# Notebook: a nanobody against a Microbacterium DNA mismatch repair protein

The target is a DNA mismatch repair protein from an unclassified Microbacterium, possibly one domain of it.

Target sequence: MIATDHPALHRQRRTMRLVGAGPHLWRVTDEAGRIIGHLQRIGGDAELRYRALRYHRAQARLLPVGDFWTPDDAVACLVNSA

Starting nanobody, numbered sequentially along the chain: QVQLVESGGGLVQAGGSLRLSCTASGRTISTYLMAWFRQAPGKEREFLATVFPFDGATYYMDSVKGRFTISRDKGKNTVYLQMDSLKPEDTAVYYCTAQNVLNVDEHYWGQGTQVTVSS

Folding the sequences together gives this model.
């Protein structure tokens, strides 16, 4: 089994979970399992960033809402702009 | 490039069932978020349901929840919409869509299949 690069969340005010949703892709859920958004790791080692994605039902698309240097900032964006 | 072809539409009486298919060609849909929309004459296109790749999570609009079921068959490169307890209000052209979650700018629409529900 190959070890995963599962990102860690250190600074969230509410308990959020990152659930593996594919290669370099995680679903952000609250304690009730409700989907808040998605987190995508992008770039190479020197420019590693985390893209916050929101699902827009009217367009049936994941839409990027920002690229961040840390998973905490990406998740905070999804939580605060909900 | 991905091409999406819907099929399975037709005429059905109220209370009946239909199963729509959306078959992709060009690439496998294993990394794609798949969704169904419909558009009735004179109305805006309406989102119905989505199924995420990998873990298969689904979302449904309240108007179809409990009556419609989205699913996928990775082996056939196909996504389905099972429509039960059909009503005349479900009459529309039904479209499937695909978005590559590994490249979110990559998005495709099918050409649609007509569903007509008679009373």
């Amino acid at each position: 089994m190959i070890a995963t690069d599962h990102p860690a969340l250190h600074r969230q005010r509410r308990t959020m979970r990152l659930v593996g949703a594919g290669p370099h892709l995680w679903r952000v859920t609250d304690e009730a399992g409700r989907i808040i958004g998605h987190l995508q790791r992008i770039g190479g080692d020197a420019e590693l960033r985390y893209r916050a994605l929101r699902y827009h039902r009217a367009q049936a698309r994941l839409l990027p809402v920002g690229d961040f240097w840390t998973p905490d900032d990406a998740v905070a964006c999804l939580v605060n702009s909900a | 490039q991905v091409q999406l072809v819907e099929s399975g539409g037709g005429l059905v009486q109220a209370g009946g069932s239909l199963r729509l298919s959306c078959t992709a060609s060009g690439r496998t849909i294993s990394t794609y978020l798949m969704a169904w929309f419909r558009q009735a004459p004179g109305k805006e296109r309406e989102f119905l349901a989505t199924v995420f790749p990998f873990d298969g999570a689904t979302y449904y609009m309240d108007s179809v929840k409990g009556r419609f079921t989205i699913s996928r068959d990775k082996g056939k490169n196909t996504v389905y919409l099972q429509m039960d307890s059909l009503k005349p209000e479900d009459t529309a052209v039904y479209y499937c869509t695909a978005q590559n979650v590994l490249n979110v700018d990559e998005h495709y629409w099918g050409q649609g299949t007509q569903v007509t529900v008679s009373s």

Nothing here was measured: the structures are computed models, and each effect comes from comparing how favorably a structure predictor rates the interface with and without the edits.

## CDR1 and CDR3, facing Tyr55, Leu62 and Pro23

Step 1 makes two edits to the starting design, L33I in CDR1 and L102F in CDR3. Together they are predicted to be advantageous, and the edited design becomes the current lead. Leu33 packs against the target's Tyr55 and Leu62, and Ile33 keeps both contacts. Leu102 has only marginal contact with the target's Pro23 and Gln40, whereas Phe102 packs on Pro23. The larger aromatic side chain probably covers more nonpolar surface there, though this step alone can't divide the credit.

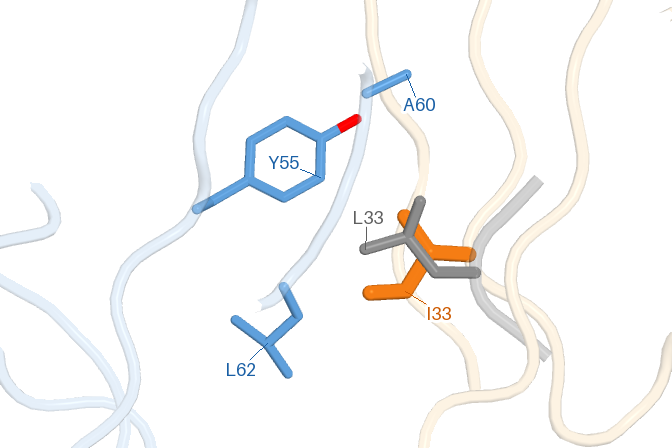
L33I on the binder, old side chain in gray and new one in orange, with the target's Tyr55, Ala60 and Leu62 in blue. The close-ups each come from a single predicted structure, whose polar contacts are dashed; only those that persist from model to model count as bonds in the text.

## The CDR2 tip and CDR3

Step 2 applies F54W in CDR2 and D105Y in CDR3. Predicted binding is greatly reduced, so the current lead stays. Phe54 packs on the target's Ala21, Gly22 and Pro23; Trp54 keeps Ala21 but moves onto Leu25, Arg27 and His38. The binder's neighboring Phe52 loses its own packing on Arg27 and His38, perhaps because the bulkier tryptophan displaces it in this setting. Tyr105 does gain packing on the target's Pro64, where Asp105 had only slight contact with Arg61.

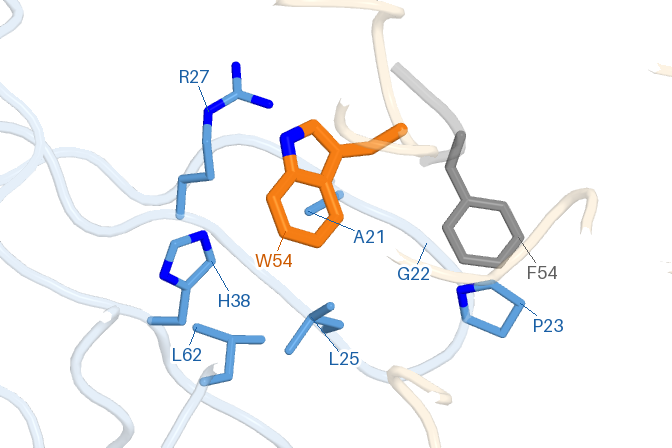
F54W on the binder, with the target's Ala21, Gly22, Pro23, Leu25, Arg27, His38 and Leu62.

Step 3 tries F52E and D55V, both in CDR2. The pair is predicted to be strongly damaging, and the lead is unchanged. In the lead, Phe52 packs on the target's Arg27, His38 and Tyr55, while Asp55 forms a salt bridge with Arg27. The model offers no reliable placement for the edited side chains. Valine has no charge to pair with Arg27, which may be part of the cost, but the two edits can't be separated.

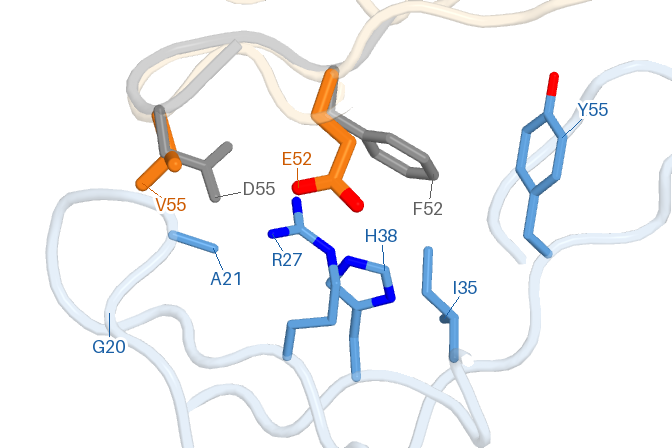
F52E and D55V on the binder, laid onto the earlier design's pose, with the target's Gly20, Ala21, Arg27, Ile35, His38 and Tyr55.

Step 4 combines A57G in CDR2 with D105E in CDR3. This too is predicted to be highly damaging, and the lead carries on as before. Ala57 only grazes the target's Arg27, and Asp105 only grazes Arg61. The edited pose is too uncertain to read. Glutamate keeps aspartate's negative charge, so lost charge is not the explanation, and such slight contacts don't account for so large a drop.

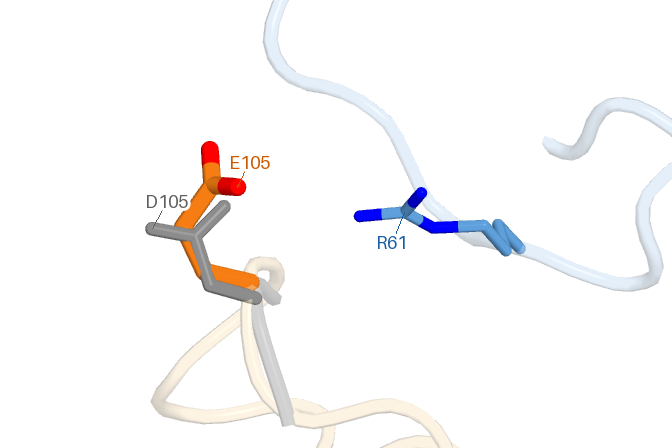
D105E on the binder, with the target's Arg61.

## CDR1, position 33

Step 5 takes Ile33 back to leucine (I33L) and adds E106D in CDR3. Predicted binding is essentially unchanged, and the current lead is kept. Leu33 packs on the same target residues as Ile33, Tyr55 and Leu62, and residue 106 has no steady target contact with either side chain. Leucine and isoleucine are equally nonpolar and the same size, so this position probably accepts either. That hints that L33I contributed little to step 1.

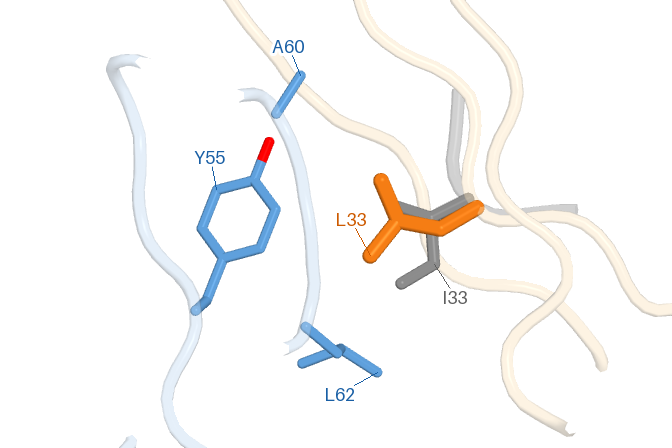
I33L on the binder, with the target's Tyr55, Ala60 and Leu62.

Step 6 puts a charge at the same position with I33D, alongside A35V, also in CDR1. The pair is predicted to be severely damaging, and the lead stands. Ile33 packs on the target's Tyr55 and Leu62; Ala35 lies near Tyr55 and Ala60 with little contact. No trustworthy pose emerges for the variant. A charged aspartate is a poor match for a nonpolar patch, a likely reason, although the bulkier Val35 could also contribute.

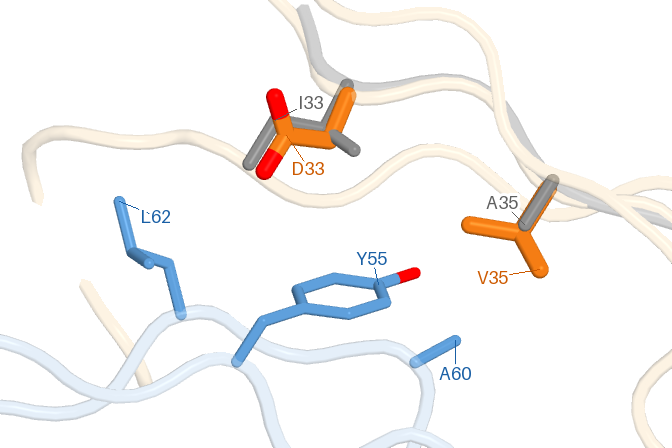
I33D and A35V on the binder, laid onto the earlier design's pose, with the target's Tyr55, Ala60 and Leu62.

## CDR2, positions 52 to 59, with CDR3 partners

Step 7 edits F52D in CDR2 and F102Y in CDR3. Predicted binding falls sharply, and the current lead remains. Phe52 packs on the target's Arg27, His38 and Tyr55, and Phe102 packs on Pro23. The variant's contacts can't be read with confidence. Because tyrosine keeps an aromatic ring at 102, the swap of a large aromatic for a small acid at 52 is the likelier problem, but the step doesn't prove it.

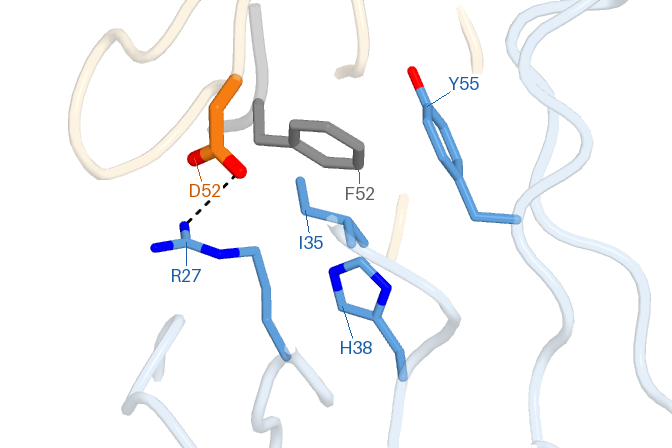
F52D on the binder, with the target's Arg27, Ile35, His38 and Tyr55.

Step 8 brings back F54W, this time with Y59D, also in CDR2. The combination is predicted to be advantageous and becomes the current lead. Trp54 now keeps Phe54's contacts with the target's Ala21, Gly22 and Pro23 and adds Leu25. Tyr59 packs on and hydrogen-bonds to the target's Arg57; Asp59 forms a salt bridge with Arg57 and also hydrogen-bonds to Tyr55. The opposite charge facing Arg57 probably helps, but the two edits arrive together and share the credit.

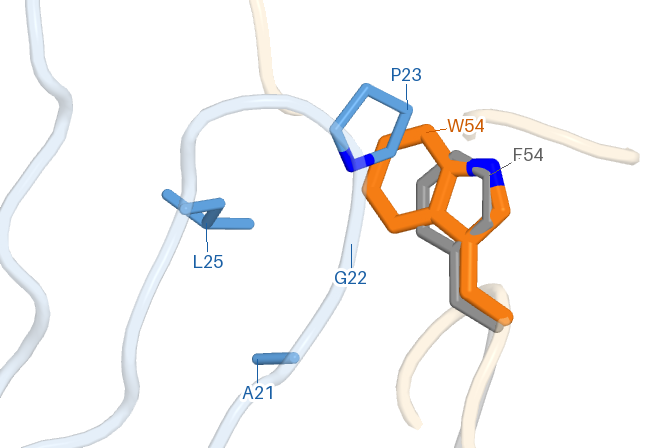
F54W on the binder, with the target's Ala21, Gly22, Pro23 and Leu25.

Step 9 tests F52L and D59E in CDR2. The result is predicted to be strongly damaging, so the lead is retained. In this lead Phe52 packs on the target's Arg27, Ile35, His38, Tyr55 and Leu62; Leu52 holds only Tyr55. Glu59 preserves the salt bridge with Arg57 but loses the contacts with Tyr55. The smaller, non-aromatic leucine plausibly leaves much of the surface uncovered, with the change at 59 possibly adding to the loss.

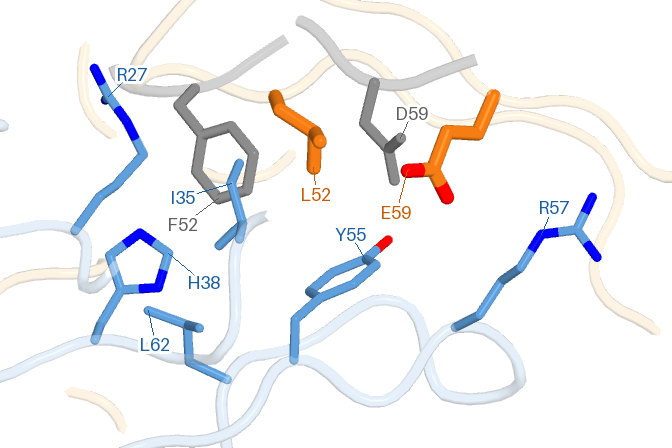
F52L and D59E on the binder, with the target's Arg27, Ile35, His38, Tyr55, Arg57 and Leu62.

Step 10 pairs F52Y in CDR2 with Q99W in CDR3. Predicted binding is again much reduced, and the current lead holds. Tyrosine is phenylalanine plus a hydroxyl, so position 52 keeps its ring. Gln99 packs on the target's Arg61, and its side chain hydrogen-bonds to the backbone of Leu62. Tryptophan can't reproduce the amide's hydrogen bonding, which may matter, but the pose is unclear and either edit could be responsible.

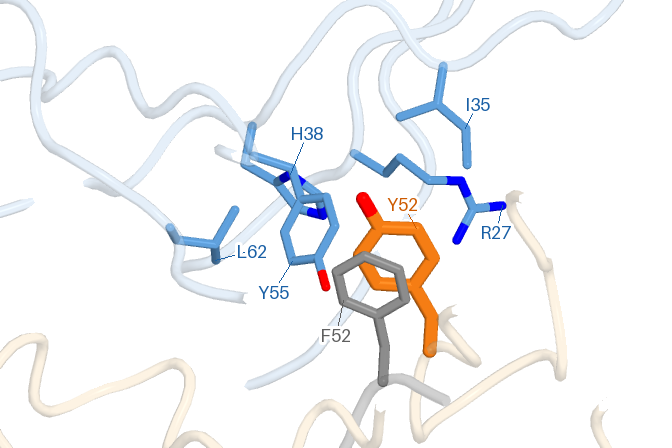
F52Y on the binder, with the target's Arg27, Ile35, His38, Tyr55 and Leu62.

Step 11 reverts Asp59 to tyrosine (D59Y) and places proline in CDR3 with F102P. The pair is predicted to be very damaging; the lead doesn't change. Asp59 has its salt bridge with the target's Arg57, and Phe102 now packs on Gln40. The new contacts can't be resolved. Tyrosine lacks the charge for that salt bridge, a plausible cost, yet Tyr59 served in the earlier leads, so proline at 102 is equally suspect.

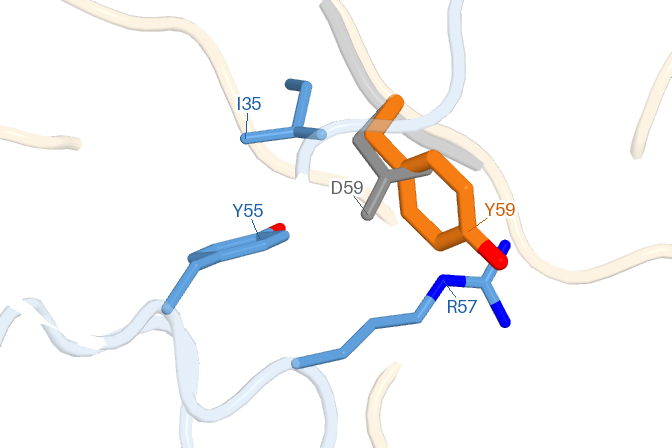
D59Y on the binder, laid onto the earlier design's pose, with the target's Ile35, Tyr55 and Arg57.

Step 12 introduces A57E in CDR2 and F102N in CDR3. Predicted binding is reduced, plainly but less drastically than in step 11, and the current lead is kept. Glu57 gains a salt bridge with the target's Arg27, which Ala57 had merely grazed. Asn102 packs on Pro23 where Phe102 packed on Gln40. The new salt bridge evidently doesn't compensate; the smaller, polar asparagine may be one reason.

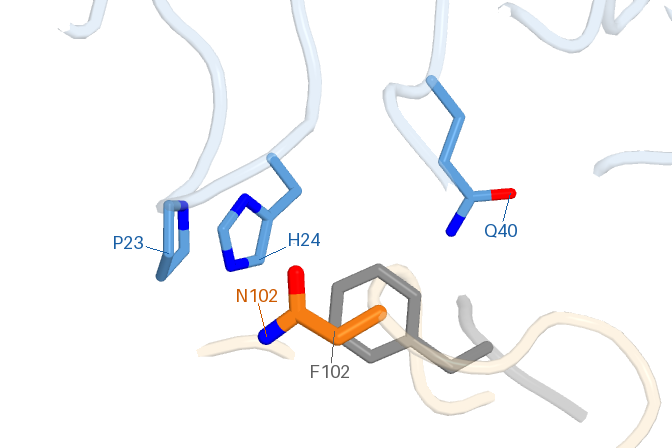
F102N on the binder, with the target's Pro23, His24 and Gln40.

Step 13 sets F52E beside W54Y, both in CDR2. The outcome is predicted to be heavily damaging, and the lead is unaltered. Glu52 still packs on the target's Arg27 and gains a hydrogen bond to His38, but loses Ile35, Tyr55 and Leu62. Tyr54 keeps Ala21, Gly22 and Pro23 and gives up only Leu25. The larger loss is at 52, where a charged side chain probably can't replace the aromatic packing.

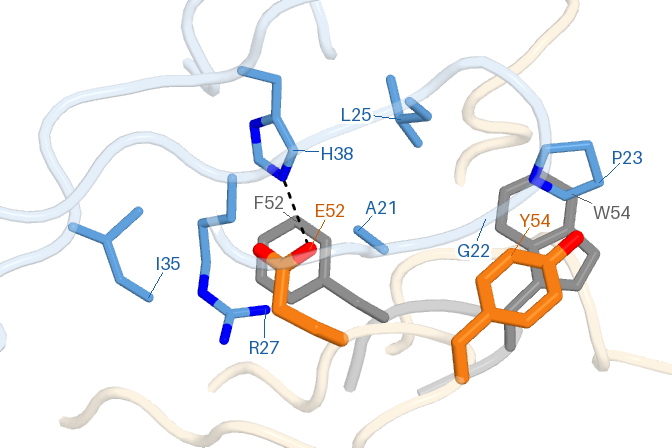
F52E and W54Y on the binder, with the target's Ala21, Gly22, Pro23, Leu25, Arg27, Ile35 and His38.

## CDR2 position 57 and the far end of CDR3

Step 14 makes the edits A57L in CDR2 and D105Y in CDR3. Predicted binding is improved, and this design is the new current lead. Leu57 packs on the target's Arg27, and Tyr105 packs on Pro64, where Asp105 had no steady contact. Phe52 gives up Ile35 and His38, so those two contacts are not indispensable. The larger side chains probably add nonpolar coverage at both sites, but no variant separates them.

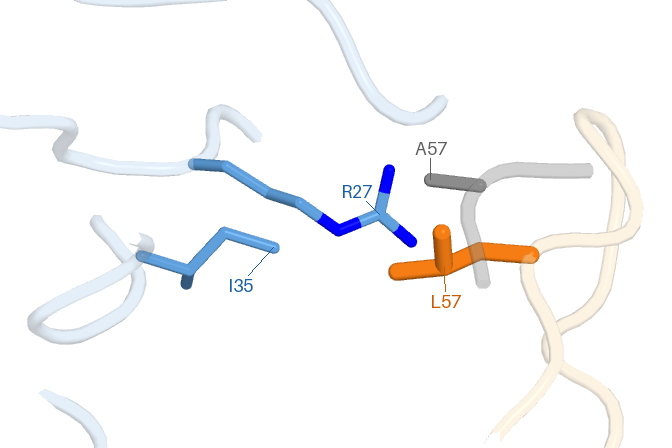
A57L on the binder, with the target's Arg27 and Ile35.

Step 15 substitutes proline twice, D59P in CDR2 and V104P in CDR3. This is predicted to be profoundly damaging, and the current lead stays in place. Asp59 forms its salt bridge with the target's Arg57, and Val104 packs on Pro64. The variant has no dependable pose. Proline has no charge to offer Arg57 and also stiffens the backbone, so either site could account for the drop.

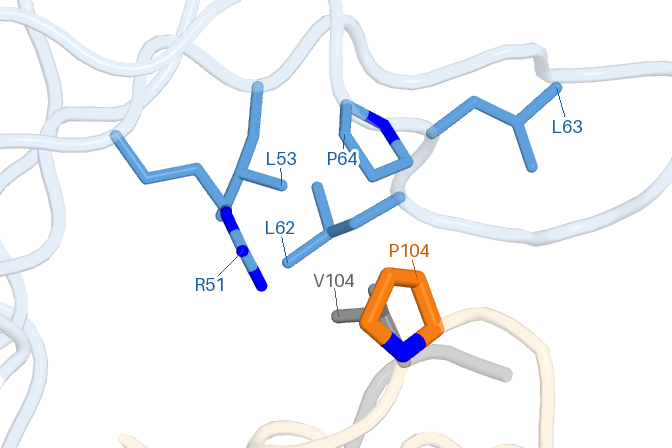
V104P on the binder, laid onto the earlier design's pose, with the target's Arg51, Leu53, Leu62, Leu63 and Pro64.

Step 16 edits F52S in CDR2 and H107Q in CDR3. Predicted binding is drastically reduced, and the lead is not replaced. Phe52 packs on the target's Tyr55, and His107 packs on Arg61. The edited contacts can't be assigned reliably. Serine is small and polar, so it probably can't supply phenylalanine's packing, though the loss of His107 may also count.

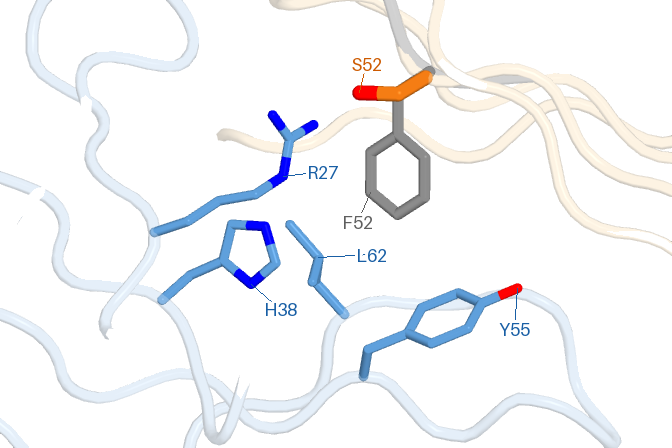
F52S on the binder, laid onto the earlier design's pose, with the target's Arg27, His38, Tyr55 and Leu62.

## The whole interface

The overall best is the design from step 14, which carries L33I, L102F, F54W, Y59D, A57L and D105Y. Its predicted binding is far better than the starting design's, and its modelled interface is confident.

Final nanobody: QVQLVESGGGLVQAGGSLRLSCTASGRTISTYIMAWFRQAPGKEREFLATVFPWDGLTDYMDSVKGRFTISRDKGKNTVYLQMDSLKPEDTAVYYCTAQNVFNVYEHYWGQGTQVTVSS

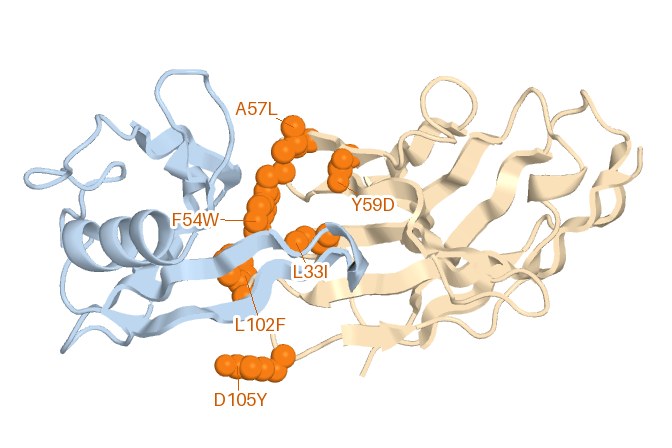
The whole final complex, with the target in pale blue, the binder in pale orange, and the side chains that differ from the start as orange spheres.

## What this target wants from a binder

The predictions favor an aromatic, nonpolar center in CDR2. Phe52 packs on the target's Tyr55 in every lead, and each step that replaces it, with Glu, Asp, Leu, Tyr or Ser, is strongly damaging. Every one of those steps carries a second edit, but the repetition makes keeping phenylalanine the safest reading. At 54, tryptophan suits the Ala21, Gly22 and Pro23 surface in the final design, but its value depends on context: it appears in both a damaging and an advantageous pair.

Around this center, the target's arginines favor acidic partners at particular places: Asp55 for Arg27 and Asp59 for Arg57. Charge alone is not enough, since Glu59 and Glu57 both form salt bridges in designs predicted to be worse. At 57, leucine is the favored choice so far, with glycine and glutamate both found in weaker pairs.

Position 33 wants a nonpolar side chain against Tyr55 and Leu62; leucine and isoleucine look interchangeable, and aspartate is best avoided. In CDR3, the predictions favor Phe102 near Pro23 and Tyr105 on Pro64, though Tyr105 also appears in a damaging pair. Keeping Gln99, Val104 and His107 is prudent, as each was replaced only once, in a damaging pair. Proline is best avoided at 59, 102 and 104, with the caution that no step tests it alone.